The target is an HK97 gp10 family phage protein.

Target sequence: MIKVEKTADTLFRGIDNMMAGAKEDYIKMSTVGGKELSGYSKEQVDGWDDKIKVKAGQKYIKIVHDTGVFAFVNIHDNAKFKKGDIFKAAGYNKPALNSARGNVLEGNYYIQWQGPLYMDSQRRLRG

Starting nanobody, numbered sequentially along its chain: EVQLVESGGGLVQPGGSLTLSCAASGFTIRYYSMAWYRQAPGKKRELVAGIGSSRSTKYMDSVKGRFTISRDNAKNSVYLQMNSLRAEDTAVYYCATAYNYDVPLSPSDYQLWGQGTLVTVSS

The structures and binding effects described here, however plausible, are computed rather than measured.

## Mutant 1

After Y32M and Y99V, how well does this nanobody bind?

Prediction: Probably less well than the starting design, which remains the current lead. In CDR1, Tyr32 rests against target Phe12 and Val54, whereas methionine reaches only Phe12. In CDR3, Val99 keeps target Phe12 and adds packing against Ala56, but gives up Leu11 and Ile61. The smaller side chains may leave this hydrophobic patch poorly covered.

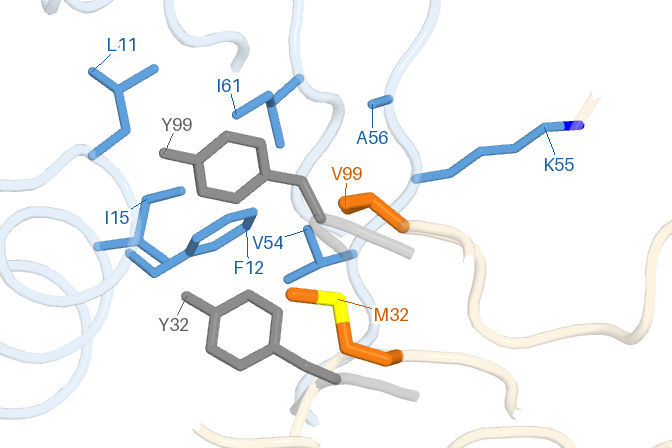
Y99V and Y32M near target Leu11, Phe12, Val54 and Ile61, with old side chains gray, new ones orange and target residues blue. These views use one predicted model apiece and draw its polar contacts as dashes; the description keeps to bonds found in a majority of the models.

## Mutant 2

What's the binding outcome of R30S with Y32F?

Prediction: A large reduction. Serine cannot reproduce the salt bridge from CDR1's Arg30 to target Asp49, and phenylalanine lacks Tyr32's hydroxyl. Losing the charge pair is a plausible cause, but the mutant has no reliable modelled placement to confirm it.

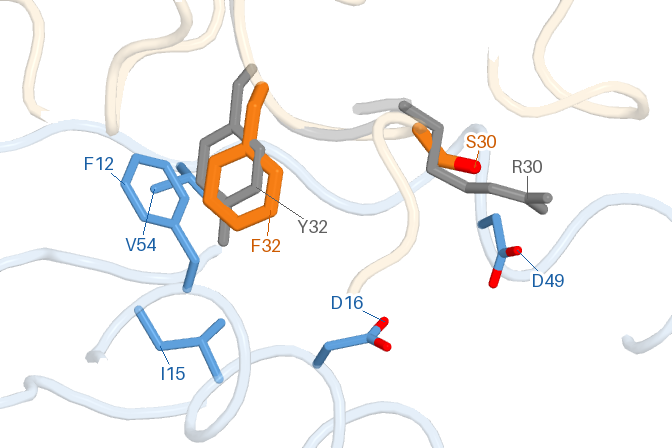
Y32F and R30S near target Phe12, Asp49 and Val54.

## Mutant 3

Is binding gained or reduced with F27Q and Y31L?

Prediction: Sharply reduced. In the current lead's CDR1, Phe27 lies against target Phe12, while Tyr31 contacts target Met19, Asp49 and Ile52 and hydrogen-bonds to Asp49. The new contacts are uncertain, but glutamine is a polar substitute for an aromatic ring, and leucine's side chain cannot make that hydrogen bond.

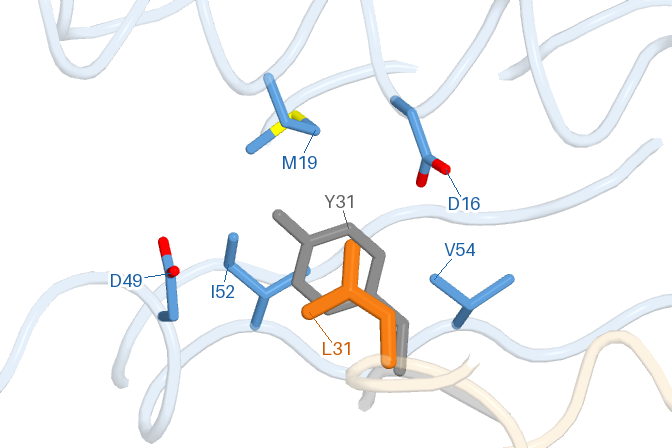
Y31L near target Met19, Asp49 and Ile52.

## Mutant 4

How does Y31G with Y99H rate: helps, hurts or neutral?

Prediction: It hurts badly. Glycine removes the side chain that spans target Met19, Asp49 and Ile52, and histidine offers a smaller, more polar ring to target Leu11, Phe12 and Ile61. Both patches probably suffer, though no dependable bound structure emerges.

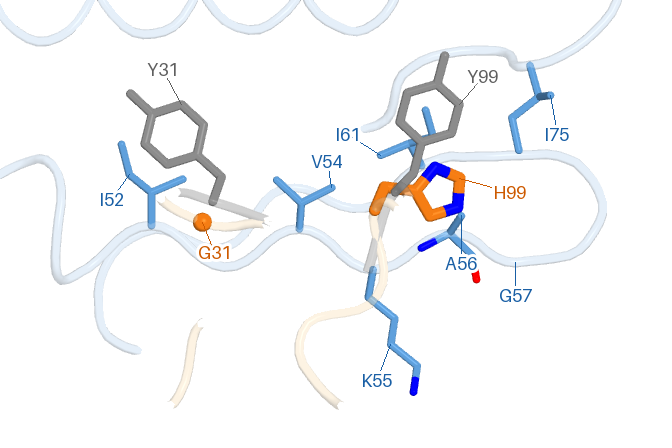
Y99H and Y31G, laid onto the current lead's pose, near target Ile52, Val54, Ala56 and Ile61.

## Mutant 5

Does the Y31R, Y32R mutant retain, exceed or fall short of the current lead's binding?

Prediction: It falls far short. Arginine might seem suited to nearby target Asp49, but these tyrosines also cover the target's nonpolar Phe12, Met19, Ile52 and Val54. Flexible, charged side chains probably do that poorly, and where they would settle is unclear.

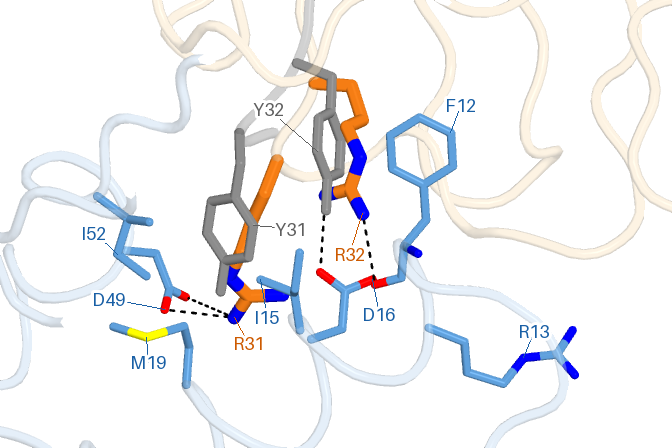
Y31R and Y32R near target Phe12, Asp16, Met19 and Asp49.

## Mutant 6

How does F27R with N100M compare with the current lead in affinity?

Prediction: It is much weaker. Arginine replaces the ring beside target Phe12 with a charge, while methionine replaces a CDR3 asparagine that only grazes target Val54 and Lys55. The lost ring is the likelier culprit, but the substitutions come together and the binding geometry is unresolved.

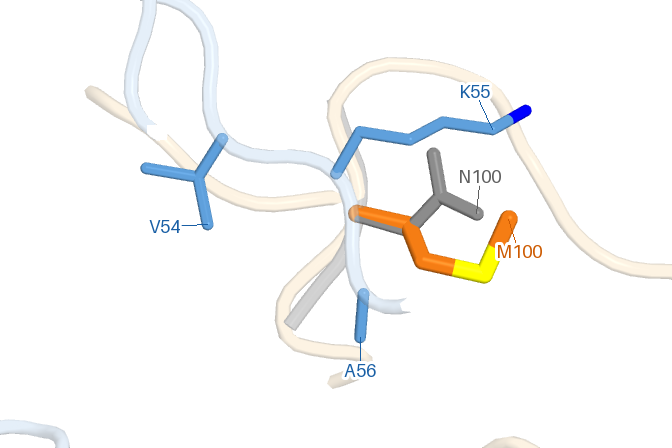
N100M, laid onto the current lead's pose, near target Val54, Lys55 and Ala56.

## Mutant 7

After R30Q and Y32F, how well does the nanobody bind?

Prediction: Probably less well than before. Gln30 still touches target Asp49 but forms no salt bridge. Phe32 stays on target Phe12 and trades Val54 for Ile15. Mutant 2 shares Y32F and fares worse, suggesting that glutamine's longer reach preserves something serine cannot.

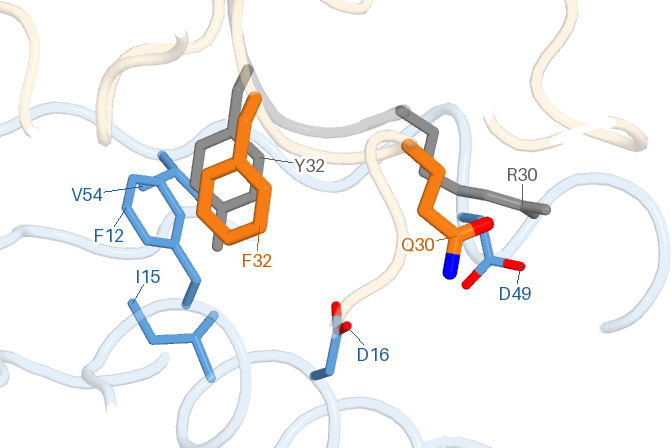
Y32F and R30Q near target Phe12, Ile15 and Asp49.

## Mutant 8

What's the binding outcome of A98S with Y101S?

Prediction: An improvement, making this the current lead. In CDR3, Ser101 loses tyrosine's contact with target Lys55 but keeps Lys53 and the backbone pairing with Val54, and adds a hydrogen bond to Val54's backbone. Ser98 brushes target Phe12, where alanine has no lasting contact.

Elsewhere, binder Ser54 gains a hydrogen bond to target Lys53, and binder Asn100 takes over from Tyr99 in bonding to target Ala56's backbone. A small hydroxyl side chain may suit this strand edge, though neither substitution is tested alone.

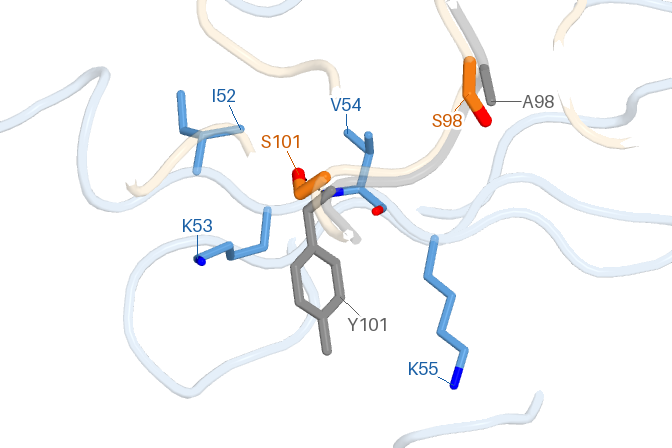
Y101S and A98S, with target Lys53, Val54 and Lys55.

## Mutant 9

Is binding gained or reduced with N100F and S101D?

Prediction: Reduced. Phe100 leans on target Ala56 without asparagine's hydrogen bond, and Asp101 only skims target Val54 and Lys55, losing serine's bonds to the strand. Binder Tyr31 also loses target Met19 and Asp49, so the disturbance appears to spread into CDR1.

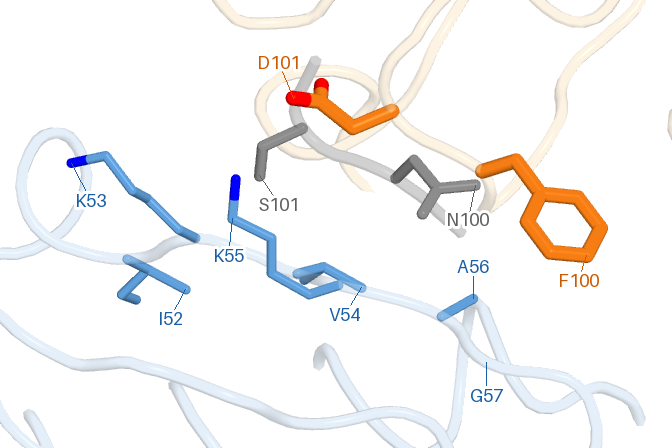
S101D and N100F near target Lys53, Val54, Lys55 and Ala56.

## Mutant 10

Does T28S with S33A help, hurt or make no difference?

Prediction: It helps, and both CDR1 substitutions carry forward. Ser28 keeps the backbone hydrogen bond to target Asp16 while shedding threonine's packing against it. Residue 33 makes no persistent target contact in either form. These contacts do not explain the gain.

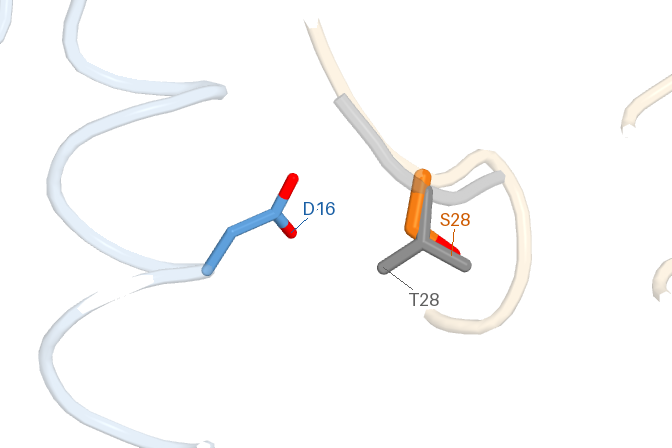
T28S beside target Asp16.

## Mutant 11

Does the F27I, S98Y mutant retain, exceed or fall short of the current lead's binding?

Prediction: It falls short by a wide margin. Ile27 still meets target Phe12, and Tyr98, like serine, hardly touches it. The contacts leave the drop unexplained, although losing a ring at position 27 or crowding position 98 could contribute.

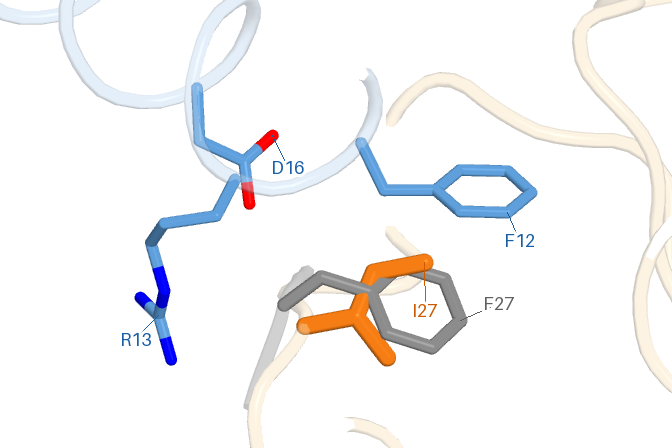
F27I near target Phe12, Arg13 and Asp16.

## Mutant 12

How does the affinity of Y99L with S101D compare with the current lead's?

Prediction: It is lower. Leu99 keeps target Leu11, Phe12 and Ile61 and adds a backbone bond to Ala56. Binder Asp101 and Asp102 both gain salt bridges to target Lys55. However, Ser101's extra hydrogen bond to target Val54 disappears, as does one from binder Ser53 to target Lys53. Those losses, or the missing aromatic ring, may outweigh the new charge pairs.

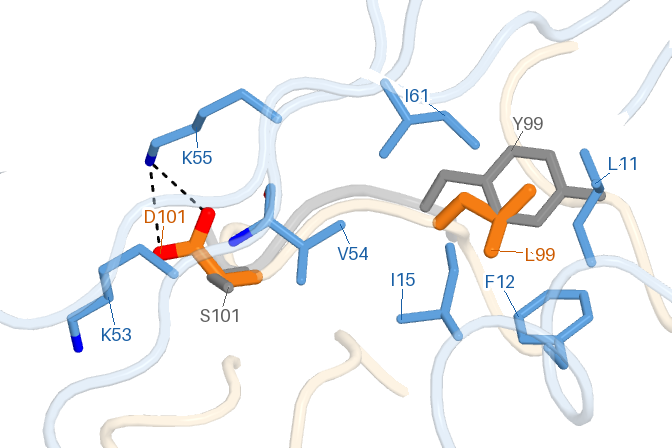
Y99L and S101D near target Leu11, Phe12, Val54 and Lys55.

## Mutant 13

After Y99M and S101R, how well does the nanobody bind?

Prediction: Probably far less well than before. Methionine replaces the ring on target Leu11, Phe12 and Ile61, and arginine brings bulk and positive charge to a site near target Lys53 and Lys55. Repulsion is plausible, but the mutant cannot be placed with confidence.

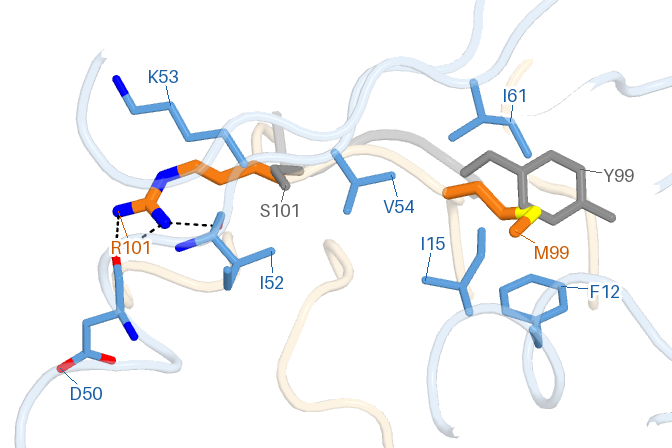
Y99M and S101R near target Phe12, Lys53, Val54 and Ile61.

## Mutant 14

What's the binding outcome of F27W with R30K?

Prediction: An improvement, and this mutant becomes the current lead. Trp27 keeps the contact with target Phe12, and Lys30 preserves the salt bridge to target Asp49, although binder Leu112 loses touch with Phe12. The broader ring may cover Phe12 better, but either substitution could be responsible.

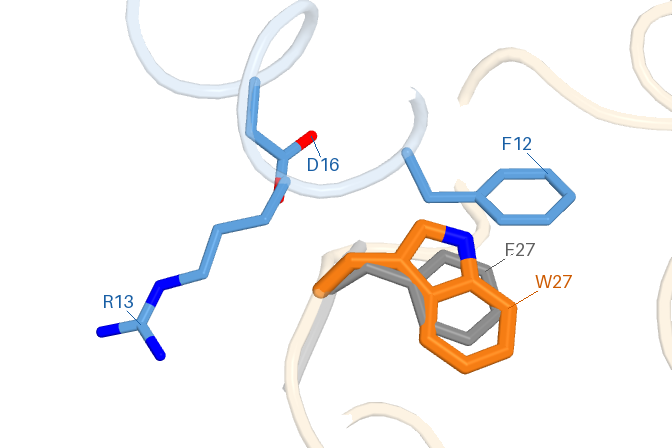
F27W near target Phe12, Arg13 and Asp16.

## Mutant 15

Is binding gained or reduced with S28R and Y99E?

Prediction: Greatly reduced. Arg28 lies against target Asp16 but loses the backbone hydrogen bond and forms no salt bridge. Glu99 gains a backbone bond to target Ala56, yet loses Leu11 and puts a carboxylate beside Phe12 and Ile61, where shielding a charge from water is probably costly.

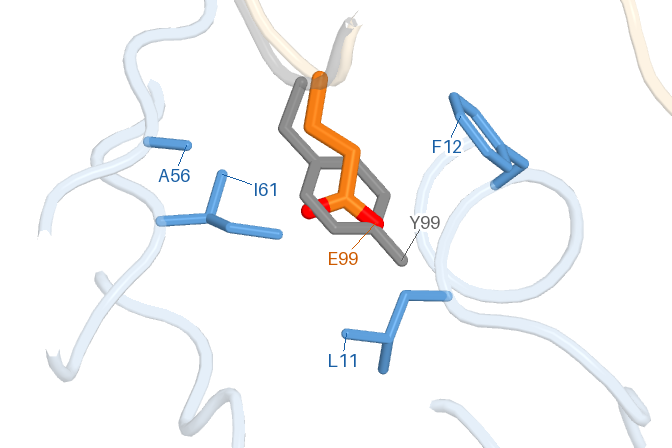
Y99E near target Leu11, Phe12, Ala56 and Ile61.

## What does this target want from a binder?

The best design overall is mutant 14, which carries F27W, T28S, R30K, S33A, A98S and Y101S. It is predicted to bind far better than the starting nanobody, with a confidently modelled interface.

Final sequence: EVQLVESGGGLVQPGGSLTLSCAASGWSIKYYAMAWYRQAPGKKRELVAGIGSSRSTKYMDSVKGRFTISRDNAKNSVYLQMNSLRAEDTAVYYCATSYNSDVPLSPSDYQLWGQGTLVTVSS

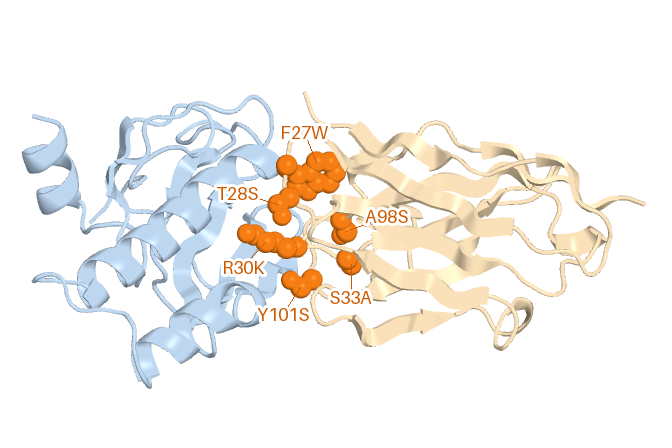
The whole final complex, with the target pale blue, the binder pale orange and side chains that differ from the start as orange spheres.

The predictions favor aromatic coverage of the target's helical Phe12 and its hydrophobic neighbors, supplied by binder Trp27, Tyr32 and Tyr99. At target Asp49, they favor a positive side chain at binder position 30 alongside Tyr31, which offers a hydrogen bond and also covers target Met19 and Ile52. Along the target strand from Lys53 to Ala56, they favor compact, neutral hydrogen bonders such as binder Asn100 and Ser101. A small residue at binder position 28 keeps the backbone bond to target Asp16.

Because substitutions come in pairs, these preferences remain inferences. The predictions argue against replacing the binder's tyrosines at 31, 32 and 99, removing the ring at 27, neutralizing position 30 or putting a charge at 101, even one that makes a new salt bridge.